# Side-chain swaps in a nanobody against a Burkholderiales universal stress protein

Target, a universal stress protein from Burkholderiales: MFTKIMIPTDGSVLGDIAAAEGIRTAAKLGAEVFFIHVAREYEKSGLGKSISKADYEAAVKVAGEKILHPLELFASEMGVKHKSILGIANHIALAIVREAREYGCDMIFIGSNGCAGWDHVLMGSVSNKVLASAEIPVLVYRLREDELPDDSPNYHESAVFVFPPA

Starting nanobody (both chains are numbered sequentially): QVQLVESGGGLVQAGGSLRLSCAASGYTYPIYFMGWFRQAPGKEREGVAAMNIILGRPLYADSVKGRFTISRDKGKNTVYLQMDSLKPEDTATYYCAALEVGEGGYRKIHWGQGTQVTVSS

Predicted starting complex, target first:
């Protein structure tokens, strides 16, 4: 059914968990994966006086490659055919949807923005906009506060204490 | 039951180094993150360093960047914290934590018993 899956990524903790699960899902389906990272365009009025557009775009490309590289390695380890897309655009969700159409993707696999992962109200602005504008199925991966099937109940501190501040 | 075995704590003089290790066993589902939290007497537990052990991407608290390095044994659910240029304010009980992610996206955080790190002036 699904053969070409787009996986948007921002290198965040929750984004990386979702991306890893997207790669595992693609492996089970025998699907090809298209990773995409989109950085915002150069904004002269904010940062521009201290760095040039060319220097900004060079830095963004280096940062984007660092975000994408671990995903590429994991996809290779899993035997998943993949391609990486690094974009610069002010409308990140529209860029994701456009590239998904361009490469003929039949699913977009994205993470939610919830630290606890259960409340759809906490979904990130990019994920919400992708859901609103996508013309193909969107799978939203949520990380939930835990009651694992084999070890419930297990009470622990909130997700705030799992991940150090970025 | 998941068990986290920490080792490597101890007493060291300021400017010295220690290396902590933590190994996870008994998990049913993949471990996605392993990391270190610390708690000094009378203070709240705080994050120190963590790693997505599937992808190998590290994260650090600002207070330890450049001094501490988290690393892993790929495929073994084991992480290490190399602590260099230690300061008295690094004195705390250091706890290993692991994030197990089950089917349906359910998760559970497992904690070690803690290892004491003491940095003398």
């Amino acid at each position: 059914m699904f053969t070409k899956i787009m996986i948007p990524t921002d290198g965040s903790v929750l984004g990386d968990i979702a991306a890893a699960e997207g790669i595992r899902t693609a492996a089970k389906l025998g699907a090809e994966v298209f990773f995409i990272h989109v950085a915002r365009e150069y904004e002269k009025s904010g940062l521009g006086k201290s760095i040039s557009k060319a220097d900004y775009e060079a830095a963004v490309k280096v940062a984007g490659e660092k975000i994408l590289h671990p995903l590429e390695l994991f996809a290779s380890e899993m035997g998943v055919k993949h391609k990486s897309i690094l974009g610069i655009a002010n409308h990140i969700a529209l860029a994701i949807v456009r590239e998904a159409r361009e490469y003929g993707c039949d699913m977009i696999f994205i993470g939610s923005n919830g630290c606890a992962g259960w409340d759809h109200v906490l979904m990130g602005s990019v994920s919400n906009k992708v859901l609103a504008s996508a013309e193909i199925p969107v799978l939203v991966y949520r990380l939930r506060e835990d009651e694992l099937p084999d070890d419930s109940p297990n009470y622990h501190e909130s997700a705030v204490f799992v991940f150090p501040p970025a | 039951q998941v068990q986290l075995v920490e080792s490597g704590g101890g007493l060291v003089q300021a400017g010295g180094s220690l290396r902590l290790s933590c190994a996870a066993s008994g998990y049913t589902y993949p471990i996605y993150f392993m990391g270190w939290f610390r708690q000094a007497p009378g203070k709240e537990r705080e994050g120190v360093a963590a790693m997505n052990i599937i992808l190998g991407r590290p994260l650090y608290a600002d207070s330890v960047k450049g001094r501490f390095t988290i690393s892993r044994d790929k495929g073994k659910n084991t992480v290490y914290l190399q602590m260099d240029s230690l300061k008295p304010e690094d004195t705390a009980t250091y706890y290993c934590a692991a994030l197990e992610v089950g089917e349906g996206g359910y998760r559970k955080i497992h904690w070690g018993q803690g290892t004491q790190v003491t940095v003398s002036s």

All structures and binding outcomes here are computed predictions, with no assay behind them.

## The CDR loops and the target's helices

L99Y, in CDR3, makes predicted binding much weaker than in the starting design. The binder's Leu99 only grazes the target's Ile17 and Leu143, and with tyrosine the complex cannot be modelled reliably. The site may lack room for a rigid ring. The starting design remains the parent, on which the next swap is made.

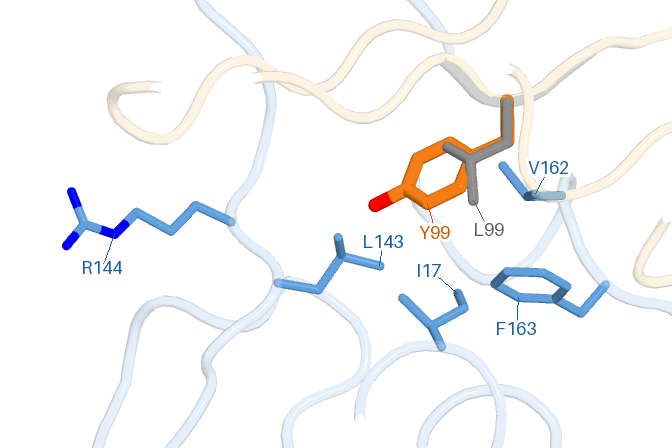
L99Y overlaid on the parent's pose near target Ile17 and Leu143, with the old side chain gray, the new one orange and target residues blue. Only one of the repeated predictions is pictured each time, with dashes for its possible hydrogen bonds; a bond that most other predictions lack is treated as absent in the text.

F33S, in CDR1, is predicted to be severely damaging and is dropped. The parent's Phe33 rests against the target's Val13 and Ile17, whereas the serine candidate finds no convincing placement. Serine is probably too small to cover this hydrophobic patch.

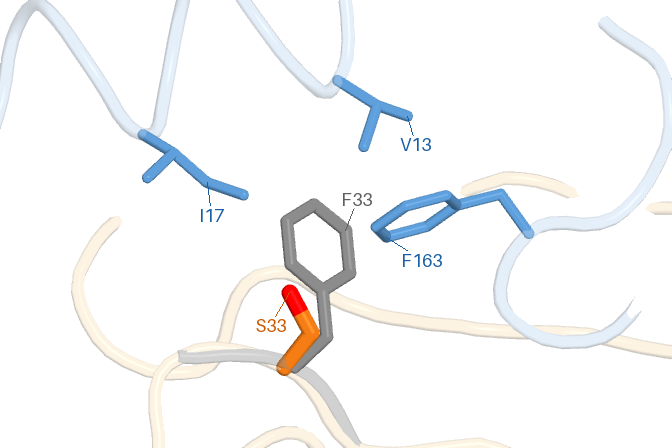
F33S overlaid on the parent's pose, with target Val13, Ile17 and Phe163.

The CDR2 swap I54S also underperforms badly in silico. The binder's Ile54 leans on the target's Phe74, and with serine the docking becomes uncertain. That aromatic ring seems to need a nonpolar partner, so isoleucine stays.

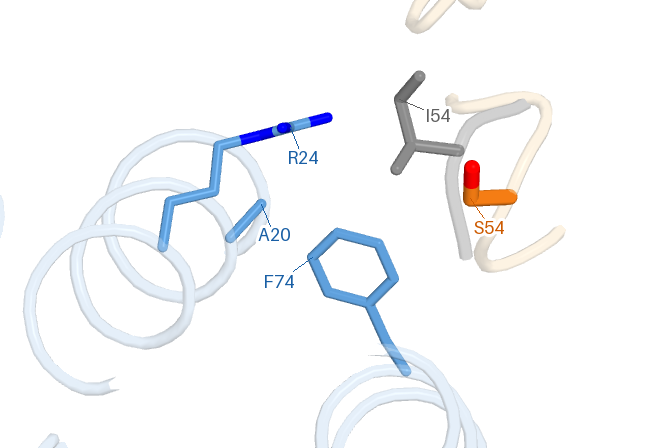
I54S beside target Ala20, Arg24 and Phe74.

## The target's Arg144 loop and Phe74 patch

With R107L in CDR3, predicted binding is stronger. The binder's Arg107 lies along target residues Leu143 to Glu145, makes a salt bridge to Glu145, and forms backbone hydrogen bonds with Arg144 and Asp146. Leucine keeps only the packing with Leu143 and Arg144. The pose shifts, and the binder's Val101 trades the target's Leu143 for Ile17. An uncharged side chain may fit better here, though the contacts alone do not explain the gain. This candidate becomes the parent.

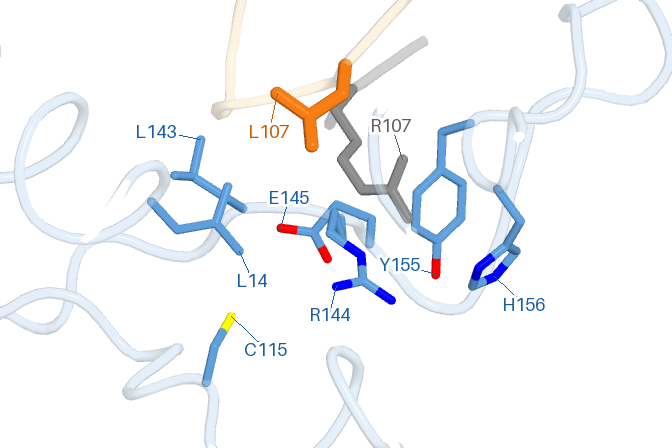
R107L with target Leu143, Arg144 and Glu145.

I54V is predicted to be tolerated, with no clear gain. Valine, like isoleucine, is nonpolar and branched near the backbone, and it still reaches the target's Phe74. Elsewhere, the binder's Tyr106 gains a hydrogen bond to target Arg144, while its Arg57 loses packing with target Asp16. The parent is unchanged.

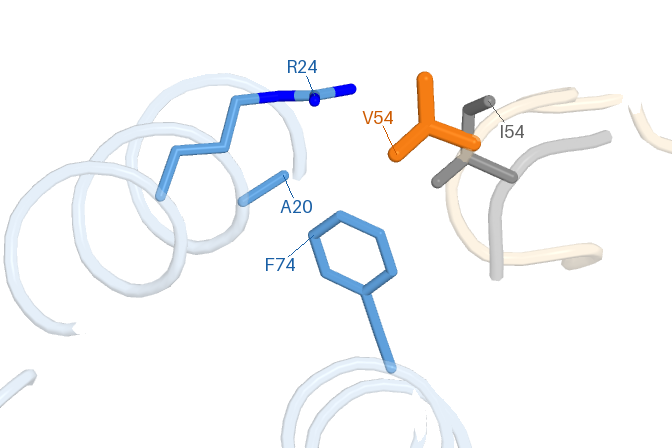
I54V near target Ala20, Arg24 and Phe74.

L107M leaves predicted binding about level. Methionine keeps leucine's contact with the target's Leu143 and replaces the packing against Arg144 with a backbone hydrogen bond. The binder's Tyr106 also hydrogen-bonds to that arginine. Either nonpolar chain appears to serve, and leucine is retained.

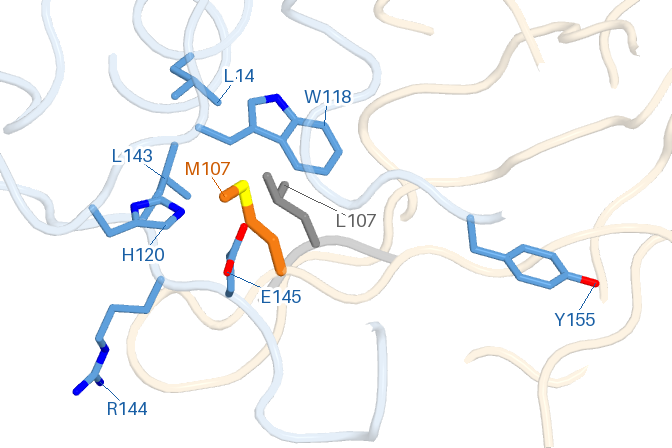
L107M alongside target Leu143, Arg144 and Glu145.

## Around the target's Arg24

The CDR1 swap P30E is predicted to be advantageous. The binder's Pro30 has no lasting contact with the target, but glutamate reaches a salt bridge with the target's Arg24. It also comes close to the target's negatively charged Glu21, so the attraction apparently outweighs that repulsion. Glu30 joins Leu107 in the new parent.

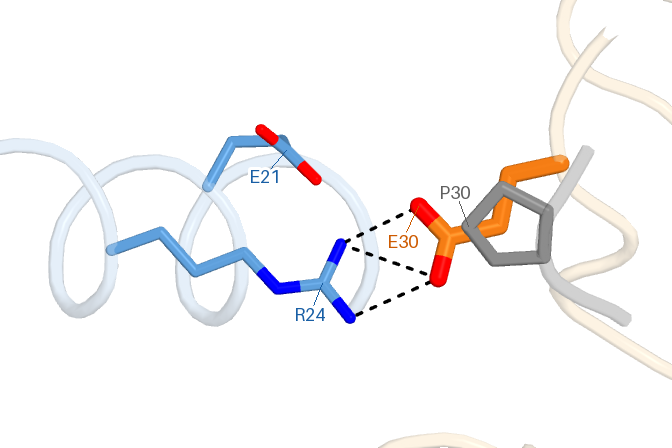
P30E with target Glu21 and Arg24.

Predicted binding is weaker with I54L, which is set aside. Leucine keeps the contact with the target's Phe74 and adds Arg24. Meanwhile, the binder's Ala50 loses target Phe161 and its Tyr106 loses target Asp146. Since valine is tolerated, shape may matter as well as hydrophobicity: leucine branches farther from the backbone and may seat the loop differently.

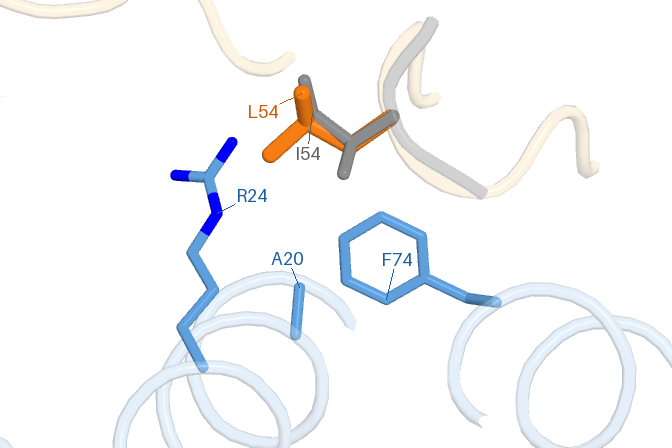
I54L next to target Ala20, Arg24 and Phe74.

## The target's C-terminal stretch and acidic loop

G35R, at the end of CDR1, underperforms the parent by a wide margin in silico. The binder's Gly35 just brushes the target's Phe161. Arginine hydrogen-bonds to the target backbone at Ser158 and Ala159 and touches Phe163, but the pose shifts and the binder's Phe33, Phe37 and Ala50 all lose Phe161. A long, charged chain probably intrudes on this nonpolar surface. Glycine stays.

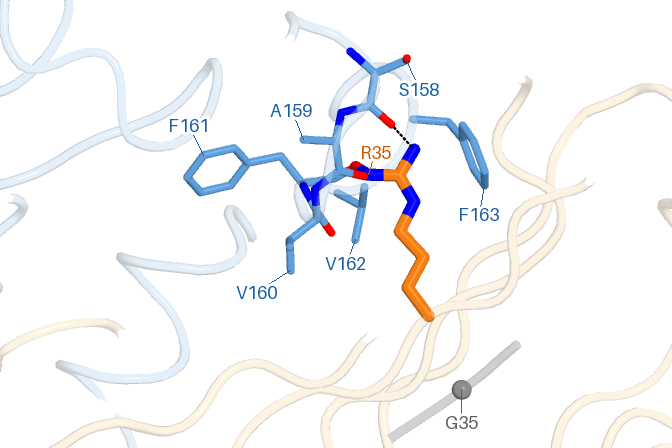
G35R with the target stretch from Ser158 to Phe163.

K108R, in CDR3, is predicted to be neutral and is not kept. The parent's Lys108 has no steady partner, while arginine forms a salt bridge with the target's Asp146. The new pairing may do little more than repay the cost of shedding water and fixing a flexible side chain.

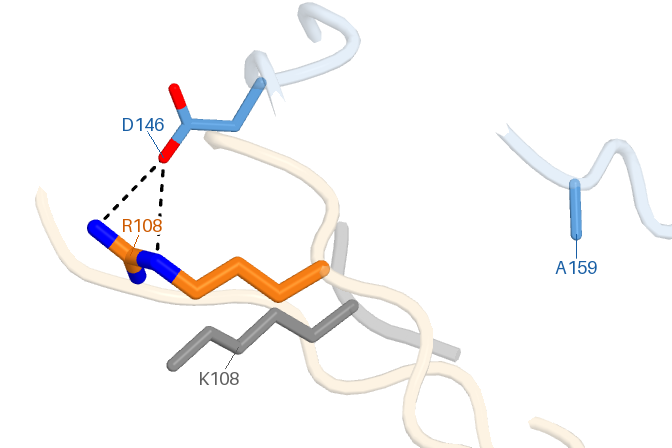
K108R near target Asp146 and Ala159.

Next door, Y106R performs much like the parent in silico. The binder's Tyr106 spreads over target residues Arg144 to Glu147, whereas arginine touches only Glu147. The binder's Ala97 and Ile109 also lose the target's Phe161 and Ala159, respectively. Tyrosine is retained, although its broad contact looks dispensable.

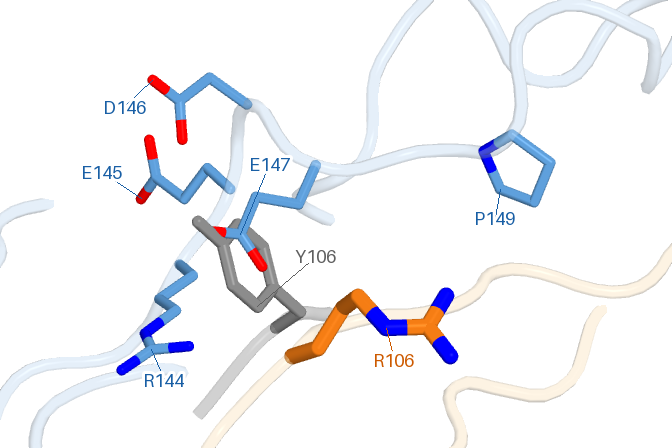
Y106R along the target loop from Arg144 to Glu147.

A97M, at the base of CDR3, makes little difference to predicted binding. The binder's Ala97 touches the target's Phe161, while methionine holds no consistent contact, and the binder's Phe33, Phe37 and Ala50 lose Phe161 too. These contacts therefore seem expendable, and their loss alone is unlikely to explain the G35R result. The parent stands.

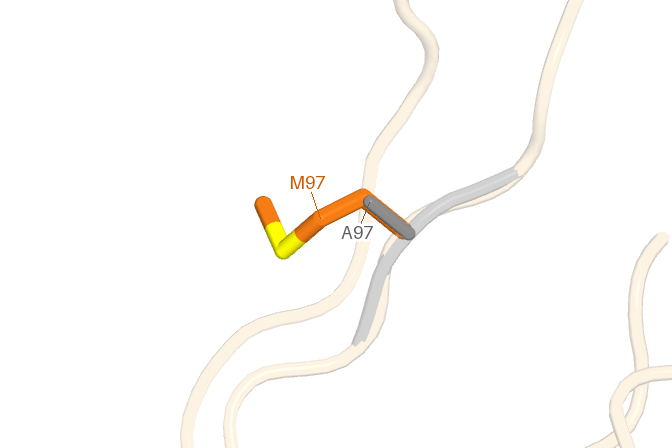
A97M with the earlier binder overlaid on the new pose and no target residue near enough to draw.

## The target's Val13, Ile17 and Phe163

F33Y makes predicted binding much stronger. The parent's Phe33 contacts the target's Val13, Ile17 and Phe161. Tyrosine keeps Val13 and Ile17, exchanges Phe161 for Phe163, and adds a hydrogen bond to the backbone of Val13. As the pose shifts, the binder's Ala97 loses target Phe161 and its Leu107 loses target Leu143. The hydroxyl probably anchors a ring that already suits the hydrophobic patch. This candidate is the new parent.

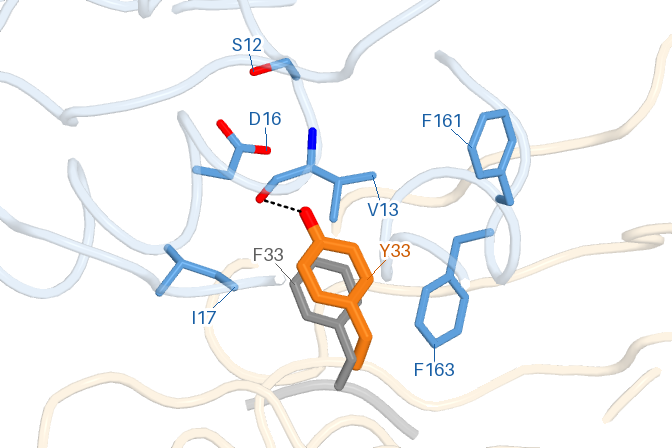
F33Y with target Val13, Ile17, Phe161 and Phe163.

L99F is predicted to be highly damaging. In this parent, the binder's Leu99 sits against the target's Phe163, but phenylalanine has no stable target contact. The pose moves, bringing the binder's Leu59 to target Phe163 and its Leu107 and Lys108 to target Asp146, without making up the loss. Together with L99Y, this suggests that aromatic bulk is the problem, with or without a hydroxyl. Leucine stays.

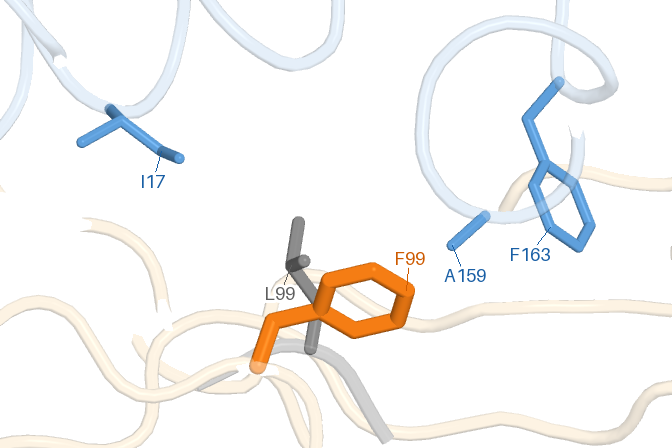
L99F near target Ile17, Ala159 and Phe163.

With Y33S, predicted binding is far weaker. Serine hardly reaches the target's Val13, losing tyrosine's hydrogen bond and its packing with Ile17 and Phe163. The pose shifts and the binder's Leu107 regains target Leu143, to little effect. A hydroxyl seems useful here only when a ring carries it into place, and the swap is discarded.

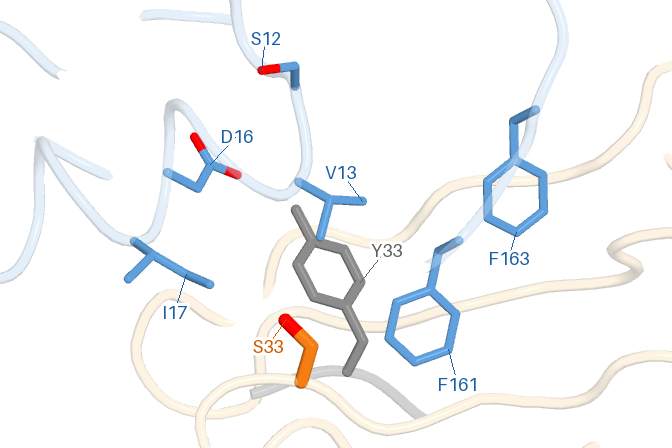
Y33S with target Val13, Ile17, Phe161 and Phe163.

## What the target wants from a binder

The best design carries P30E, F33Y and R107L. Its predicted binding is much stronger than the starting design's, and its interface is modelled with confidence.

Final nanobody: QVQLVESGGGLVQAGGSLRLSCAASGYTYEIYYMGWFRQAPGKEREGVAAMNIILGRPLYADSVKGRFTISRDKGKNTVYLQMDSLKPEDTATYYCAALEVGEGGYLKIHWGQGTQVTVSS

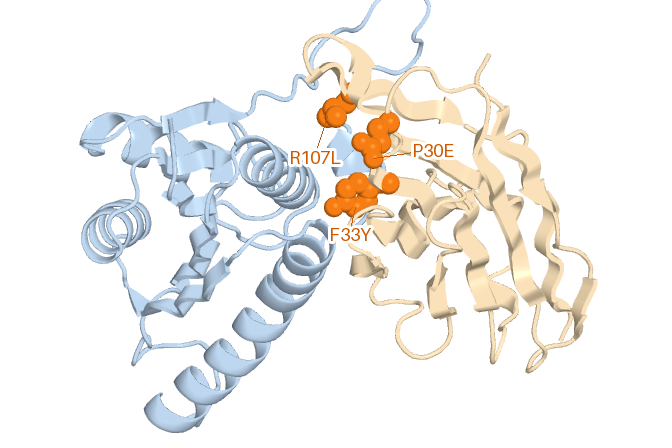
The final complex, with the target pale blue, the binder pale orange and the side chains changed by P30E, F33Y and R107L as orange spheres.

The predictions favor an aromatic at binder position 33, best of those tried a tyrosine, which covers the target's Val13, Ile17 and Phe163 and hydrogen-bonds to the Val13 backbone. They prefer leucine at 99 beside target Phe163, isoleucine or valine at 54 against target Phe74, and leucine or methionine at 107 along the target's Arg144 loop. Glutamate at 30 is favored opposite target Arg24.

Other binder residues support the modelled interface, though no swap tests them. Tyr32 meets target Ile17 and Glu21, Phe37 meets Val162 and Phe163, and Leu55 lies against Leu71 and Phe74. The binder's Arg57 and Lys74 form salt bridges with target Asp16 and Glu77, respectively.

The predictions disfavor serine at binder positions 33 and 54, leucine at 54, aromatic rings at 99 and arginine at 35. Adding arginine at 106 or 108, near the target's acidic loop, brings no predicted benefit.